A nanobody against the helix and loops of UPF0235 protein JCM17844_12950

The surface that this nanobody covers is formed by a helix near the target's C-terminus, the short tail that follows it, and an N-terminal loop running into a strand. The target is the UPF0235 protein JCM17844_12950 from Alphaproteobacteria. All structures here are modeled, and every effect on binding is a prediction drawn from them, not a measurement.

Target sequence: MTASSPCFTAIEIFDRRPDGVRFSVKLTPKAASNMLDRVELDSDGAARLRVCVTVAPEKGKANKALIALLAKEFGLPKSTIHIQSGDTARLKTLHIDGDPDHLIDQLSRAMTRMSLGI

Starting nanobody: DVQLVESGGGLVQAGGSLGLSCAASGTISSRNIMGWYRQAPGKQREMVATSASIGIIVYADSAKGRFTISRDNAKNTVYLQMNSLKPEDTAVYYCNYESFTSRYESDDYWGQGTQVTVSS

Predicted starting complex, target first:
Amino acid sequence: MTASSPCFTAIEIFDRRPDGVRFSVKLTPKAASNMLDRVELDSDGAARLRVCVTVAPEKGKANKALIALLAKEFGLPKSTIHIQSGDTARLKTLHIDGDPDHLIDQLSRAMTRMSLGI
Amino acid sequence: DVQLVESGGGLVQAGGSLGLSCAASGTISSRNIMGWYRQAPGKQREMVATSASIGIIVYADSAKGRFTISRDNAKNTVYLQMNSLKPEDTAVYYCNYESFTSRYESDDYWGQGTQVTVSS
């Protein structure tokens, strides 16, 4: 009988595309601060990044604040960040234009620096 | 200072399997990414798979579905299980350890490399 296994949760959050990278966020408007919170898994094991913005959930304002925060924290041009789906929903899929390998490396390093794991 | 000890390379027939391991010791950061890279003769070094201390894993397209990266945080050790090996997987495989000391600074360490040879 083997000894107990260490706890480890593997997270695959990035969807590689020929023209960029996609990942999911769950947006919380009217929060106390603008911040990237942490990665969470849904009941199917799919990962998403929880993001808080202070602005009201009025359409356009929360999405604009989300894009600005992601651009700032990940060091990306705002013009490369698009909401692929979920314009009016709290769960959104983002698409970032660029070389997918470079972007995944950049995002992984940033999320590790910010301790955004589960 | 971080020291990396790699093991597990060797010669295997196409369709076979090999497991690689890399143990990091020394001044270990709580925020790090460990990974496997490979370099075939005449080619540039390429990422195979990475595992961040926060749990995020990434695979190269060539590895997805065949290779599995895992880590043991208590031992600061990363593993690469390679299944369904092909001759084009023949390369020197390098362990990489990157620690993050600030928002903009990191320290980067490489293993000596271990040869993996897949015969047809």

Residues are numbered sequentially along each chain, without an antibody numbering scheme. At the start, the binder's CDR2 runs beside the target loop, with G55 and I57 making backbone hydrogen bonds to target I11, while binder I54, I56 and V58 cover a largely nonpolar patch that includes target F14, I104 and M111. CDR1 and CDR3 meet the helix around target R109, T112 and R113. Each round edits the current lead, the best design so far, and is compared with it.

In round 1, R31K+F100L is predicted to boost binding. In CDR1, K31 keeps the arginine's hydrogen bond to the backbone of target R113 and now also packs against that residue. In CDR3, L100 covers target R109, T112 and R113 as the phenylalanine did, although binder I33 loses contact with T112. Lysine and leucine may fit the helix more comfortably, but their effects cannot be separated. Both are carried forward.

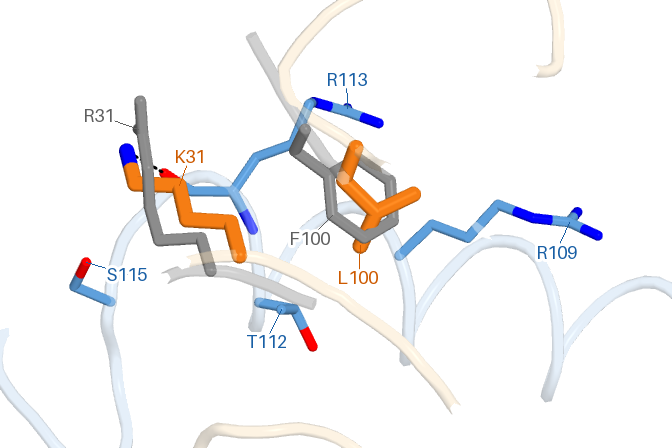
R31K and F100L beside target R109, T112, R113 and S115, with old side chains in gray, new ones in orange and target residues in blue. Each close-up shows one of several predicted models, with close polar atoms joined by dashes; the text follows the consensus of the predictions, so the two can differ.

Round 2 tries S29P+T101L, and computed binding goes down sharply. Neither position, in CDR1 and CDR3 respectively, holds a steady contact before or after. Elsewhere, binder Y59 leaves target E12 and binder L100 leaves target R109. Proline restricts the backbone and might reshape CDR1, which would make the effect indirect.

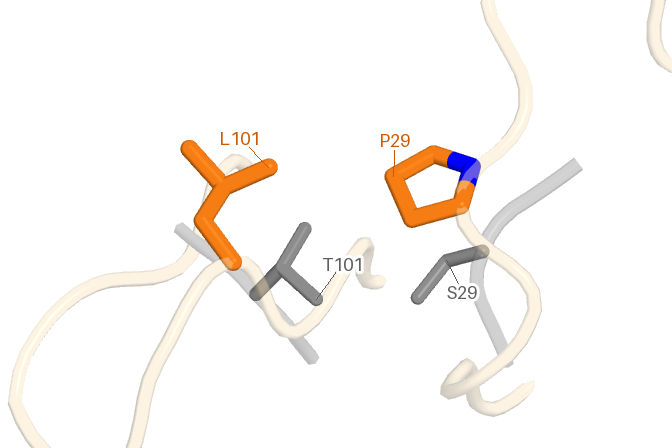
S29P and T101L, with no target residue near enough to be drawn.

L100I+R103T, in round 3, is expected to give a much weaker binder. Of the leucine's partners, target R109, T112 and R113, isoleucine retains only R113, and T103 merely grazes the R113 on which the arginine rested. Both replacements branch close to the backbone and may reach across the helix less well.

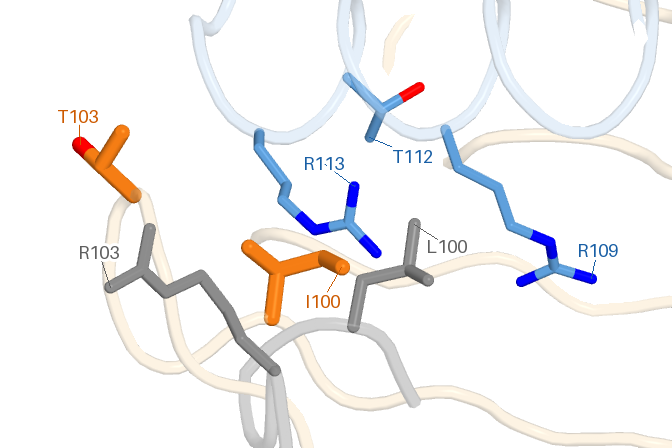
L100I and R103T with target R109, T112 and R113.

In round 4, G55V+I57F+Y59N+R103L is predicted to diminish binding greatly. The pose shifts, and binder positions 55 and 57 both lose their backbone hydrogen bonds to target I11. N59 gives up the tyrosine's packing on target E12 and its backbone bond to R16, while L103 still lies against target R113. The loosening of CDR2 from the target loop is the likeliest cause.

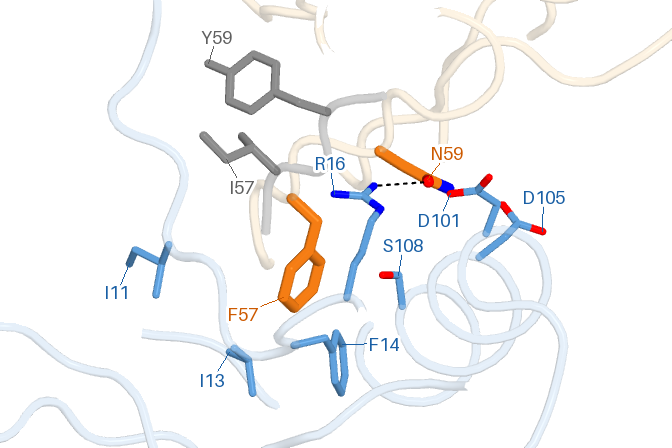
I57F and Y59N among target I11, I13, F14, R16, D101, D105 and S108.

Round 5 brings S51F+I54A to CDR2, and predicted binding falls steeply. The variant has no reliable pose. In the current lead, S51 only brushes target F8, whereas I54 nestles among target M111, T112, S115 and G117. Alanine would leave much of that space empty, and phenylalanine at 51 could crowd the loop.

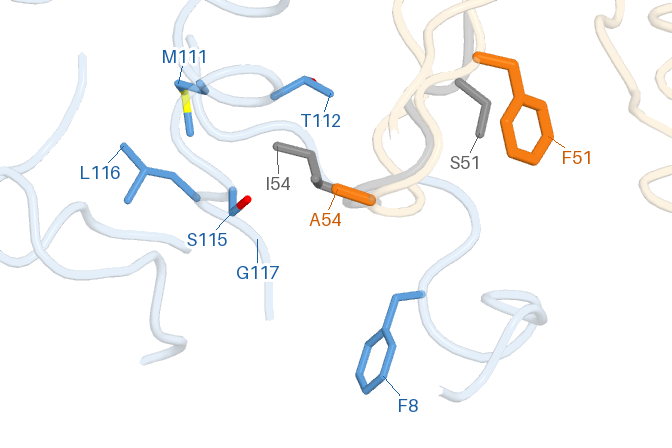
S51F and I54A near target F8, M111, T112, S115, L116 and G117.

With I54V+G55P+I57L+Y59R in round 6, a far weaker binder is expected. Again the placement is too uncertain to give new contacts. Valine shortens the side chain that meets target M111, and proline has no amide hydrogen to offer at a position that pairs with the backbone of target I11. The other edits alter residues that lay against target E12.

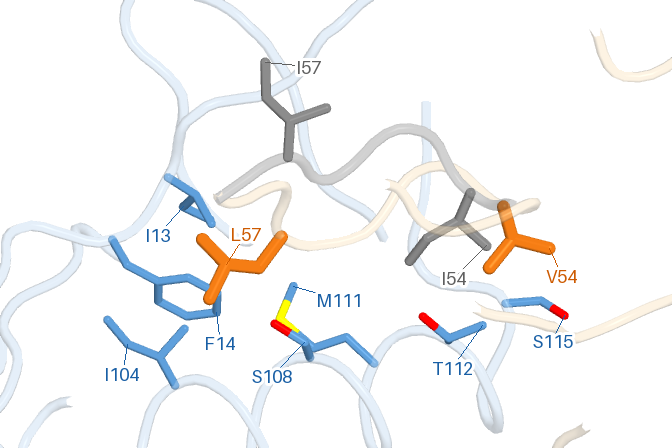
I54V and I57L, with the variant laid onto the earlier pose, near target F14, I104, S108, M111 and T112.

K31N+S53A, in round 7, is predicted to weaken binding severely. No dependable pose emerges. Asparagine may be too short to reproduce the lysine's hydrogen bond and packing at target R113. Binder S53 only skims target F8 and T112, but its hydroxyl could help to shape CDR2.

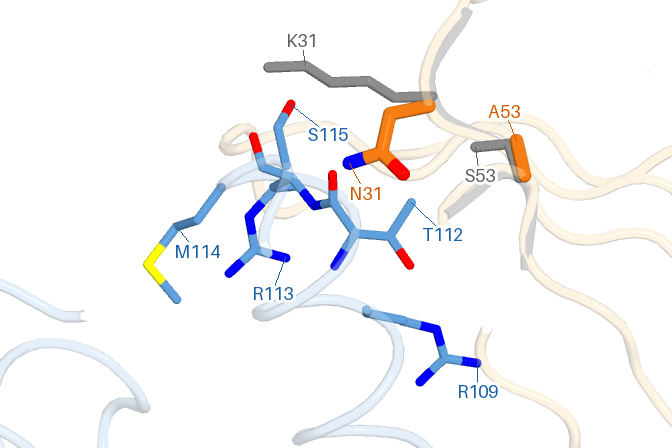
K31N and S53A, with the variant laid onto the earlier pose, beside target R109, T112, R113 and S115.

Round 8 combines S53L+G55F+I57L+R103P, and computed binding drops a long way. The variant cannot be placed with confidence. It adds bulk to the stretch of CDR2 that pairs with target I11, and puts a rigid proline where the binder's arginine leaned on target R113. Either could be disruptive.

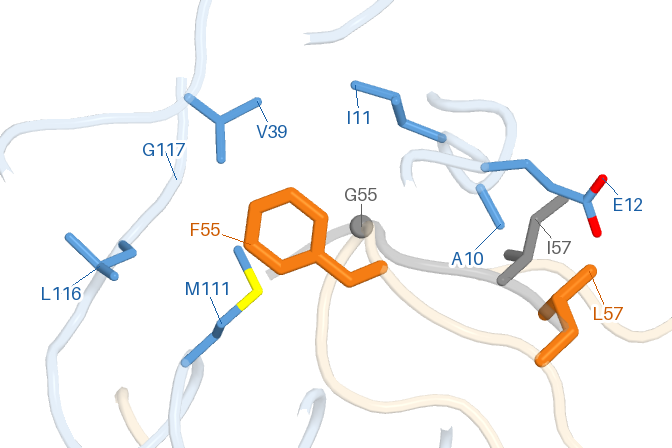
G55F and I57L near target A10, I11, E12, M111, L116 and G117.

In round 9, N32E+L100F is predicted to diminish binding. Binder position 32 still only grazes target T112, and F100 meets the same helix residues as leucine. Binder Y37 gains hydrogen bonds to target D105 and R109, and binder M47 reaches target D101, while binder Y59 loses target E12. These contacts do not readily explain the decline.

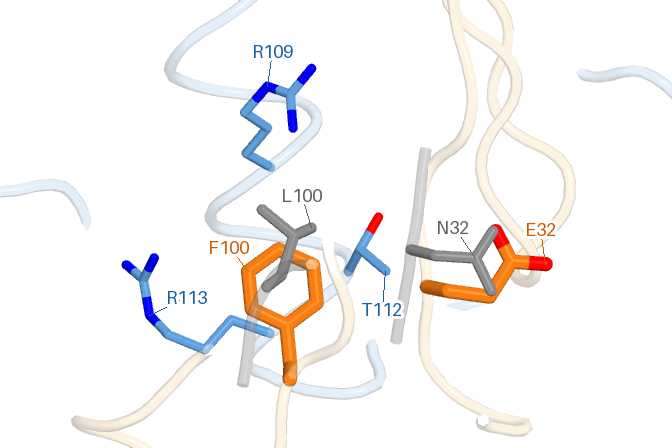
N32E and L100F beside target R109, T112 and R113.

K31N+I54N+I56Y+D108Q, in round 10, is expected to make a much weaker binder. The nanobody adopts a different pose, with N31 on target I118 instead of R113. Binder N54 bonds to target S5 and S115, Y56 moves to target P6, T112 and S115, and Q108 bonds to target R109. These new bonds apparently cannot replace the nonpolar packing of both isoleucines around target M111.

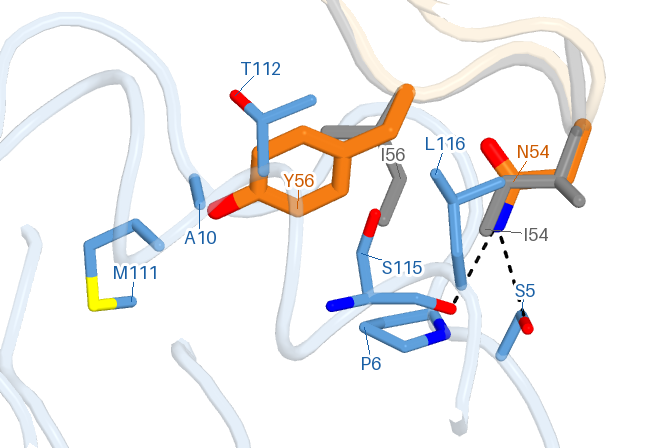
I54N and I56Y, with the old binder laid onto the new pose, near target S5, P6, M111, T112, S115 and L116.

Round 11 tests G55W+I57N, and computed binding goes down. W55 preserves the backbone bond to target I11 and packs on T9 and I11, but N57 loses the isoleucine's own bond and its packing on target A10 and E12. The pose shifts, moving binder K31 from target R113 to S115. The tryptophan's added surface seems not to offset these losses.

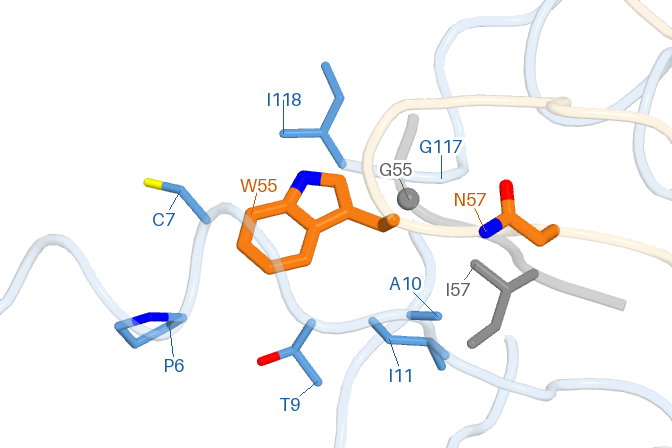
G55W and I57N near target P6, T9, A10, I11, G117 and I118.

In round 12, K31F+I33E is predicted to weaken binding greatly. The model offers no trustworthy pose for this altered CDR1. Phenylalanine cannot make the lysine's side-chain bond to target R113, and glutamate puts a charge where isoleucine packed on target S108 and R109, perhaps at a cost that the nearby arginine cannot repay.

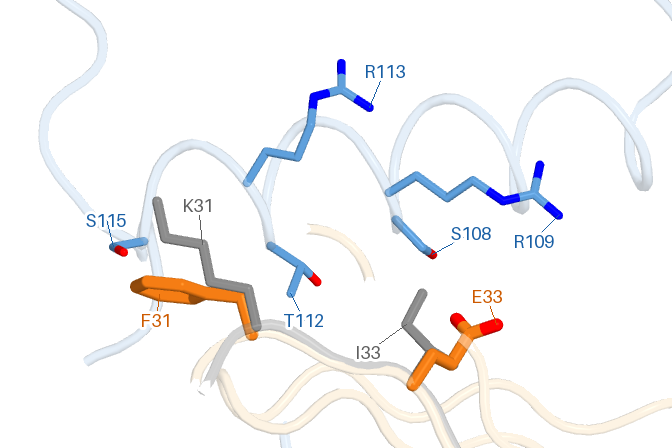
K31F and I33E, with the variant laid onto the earlier pose, beside target S108, R109, T112, R113 and S115.

T101L+D108N, in round 13, is predicted to strengthen binding. Neither CDR3 position touches the target steadily before or after, so direct contacts do not explain the gain, though a change in loop conformation might. Both edits join the current lead. The result also casts suspicion on S29P, the partner of T101L in round 2.

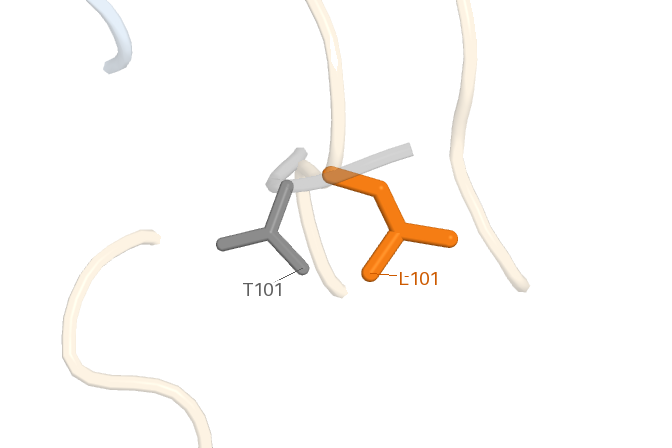
T101L, with no target residue close enough to show.

Round 14 pairs S29P+D107R, and computed binding goes down markedly. Both binder positions remain clear of the target, yet the interface rearranges. Binder I56 loses target I11 and F14, and binder I33 trades target S108 for T112, while binder K31 and Y37 gain hydrogen bonds. Proline at 29 has now accompanied two large predicted losses.

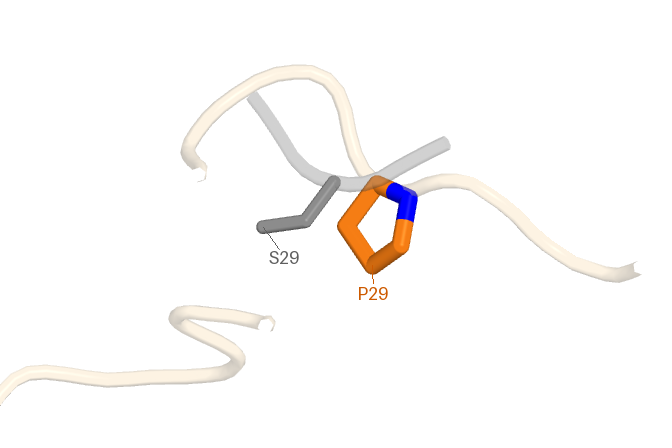
S29P, with no target residue within drawing range.

With I57Y+E105T in round 15, the design is expected to be a far weaker binder. Y57 keeps target A10 and the backbone bond to I11 but loses E12, and neighboring binder I56 lets go of I11. In CDR3, T105 lacks the backbone bond that E105 made to target R113. A new salt bridge from binder K64 to target E12 apparently does not compensate.

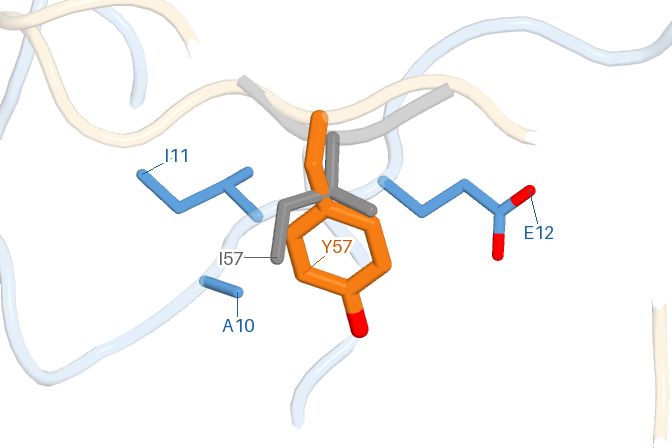
I57Y beside target A10, I11 and E12.

Y104W+S106R, in round 16, is predicted to diminish binding substantially. Both original CDR3 residues lightly touched target R113. Tryptophan makes no steady contact, and the new arginine brings a positive charge close to R113, which probably repels it. Binder S102 also loses its backbone bond to R113, and binder I56 parts from target I11 and F14.

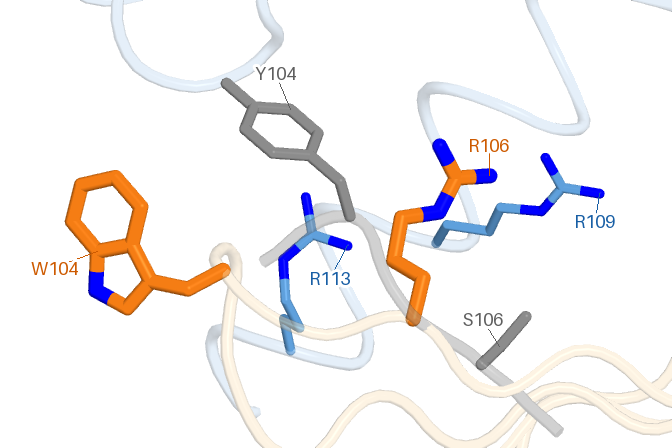
Y104W and S106R near target R109 and R113.

In round 17, I54R+L100I sends computed binding sharply down. R54 keeps none of the isoleucine's contacts with target M111, T112, S115 and G117, suggesting that a long, charged side chain does not suit this niche. The pose shifts and binder G55 loses its bond to target I11. As in round 3, I100 misses target R109.

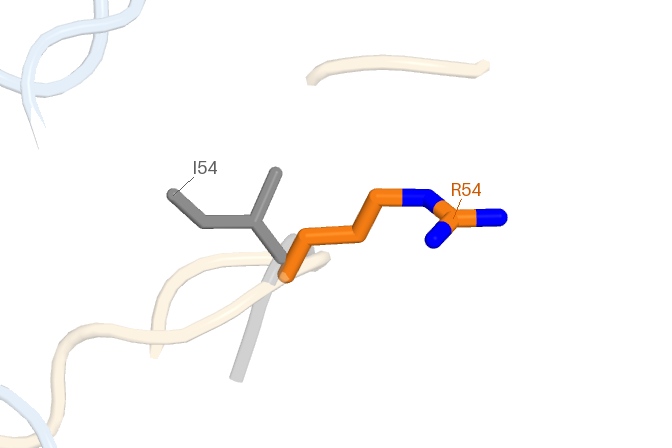
I54R, with the old binder laid onto the new pose and no target residue near enough to be drawn.

Round 18 introduces S51A+S99A+R103Y+D107R, which is predicted to boost binding. A51 lightly touches target F8, and binder positions 99 and 107 stay out of contact. Y103 gives up the hydrogen bonds that the arginine had come to make with target K72 and R113. The contacts leave the gain unexplained, and no single edit can take the credit. All four are carried forward, and D107R looks less likely to have caused the loss in round 14.

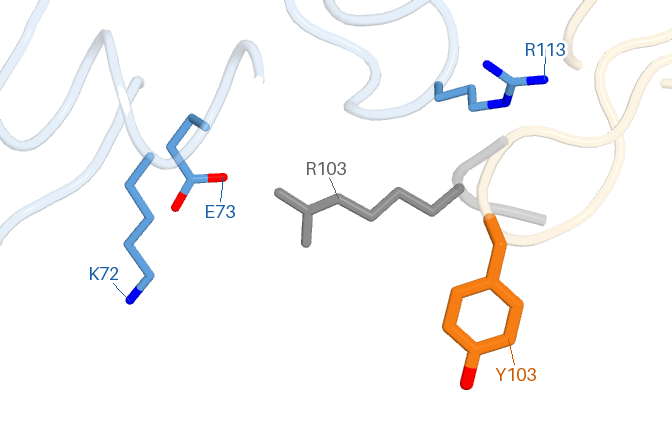
R103Y near target K72, E73 and R113.

G55M+L100F, in round 19, is predicted to weaken binding considerably. M55 keeps the backbone bond to target I11 and packs on target F8, which binder R71 now leaves. F100 retains the leucine's partners, but binder E105 loses its backbone bond to target R113, and binder I56 exchanges target F14 for I13. The larger side chains may nudge their neighbors out of place.

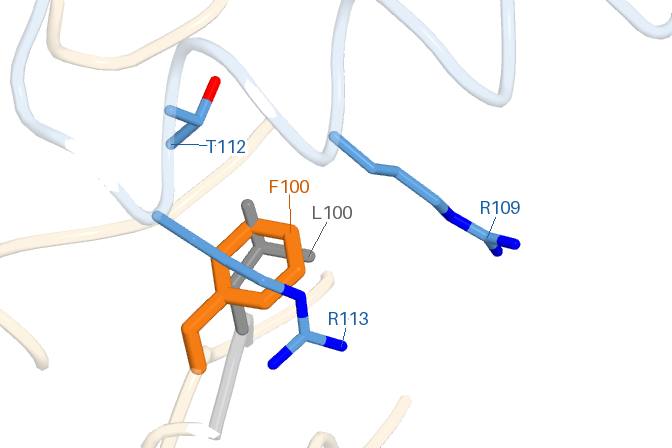
L100F against target R109, T112 and R113.

The best design overall is the lead from round 18, which carries R31K+S51A+S99A+F100L+T101L+R103Y+D107R+D108N. Its interface is modeled with confidence, and it is expected to be a much stronger binder than the starting nanobody.

Final nanobody: DVQLVESGGGLVQAGGSLGLSCAASGTISSKNIMGWYRQAPGKQREMVATAASIGIIVYADSAKGRFTISRDNAKNTVYLQMNSLKPEDTAVYYCNYEALLSYYESRNYWGQGTQVTVSS

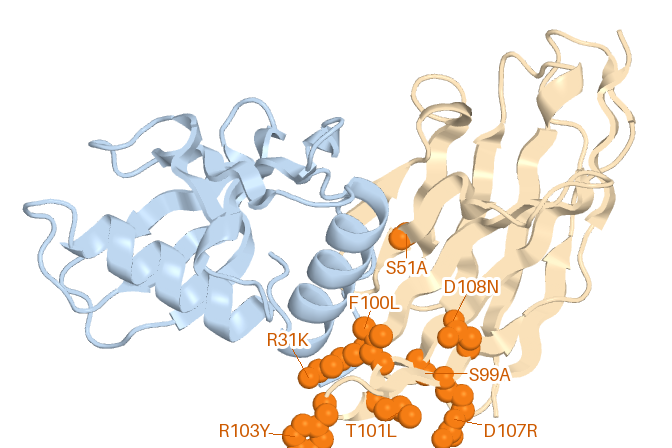
The final complex, with the target in pale blue, the binder in pale orange and the side chains that differ from the start as orange spheres.

Along the target's loop, the predictions favor a closely fitted CDR2, with G55 and I57 pairing with the backbone of target I11. Isoleucines at binder positions 54, 56 and 57 supply nonpolar packing, the first at the end of the helix, the second on target I11, F14 and M111, and the third on target F8, A10 and E12. Binder V58 covers target I104, Y59 and D61 hold target R16 through a backbone bond and a salt bridge, and R71 rests on target F8.

On the helix, the predictions favor lysine at binder position 31 to reach target R113, isoleucine at 33 against target S108 and R109, glutamate at 98 to pair with R109, and leucine at 100 to span R109, T112 and R113. In the final model, the backbone of binder residues 101, 104 and 105 also bonds to target R113.

Because every round combined edits, the cautions apply to patterns more than to single substitutions. The predictions disfavor replacing binder G55 or the CDR2 isoleucines, proline at 29, a short or aromatic residue at 31, isoleucine or phenylalanine at 100, and a positive charge at 106 beside target R113. They leave the most room for change at CDR3 side chains that make no steady contact with the target.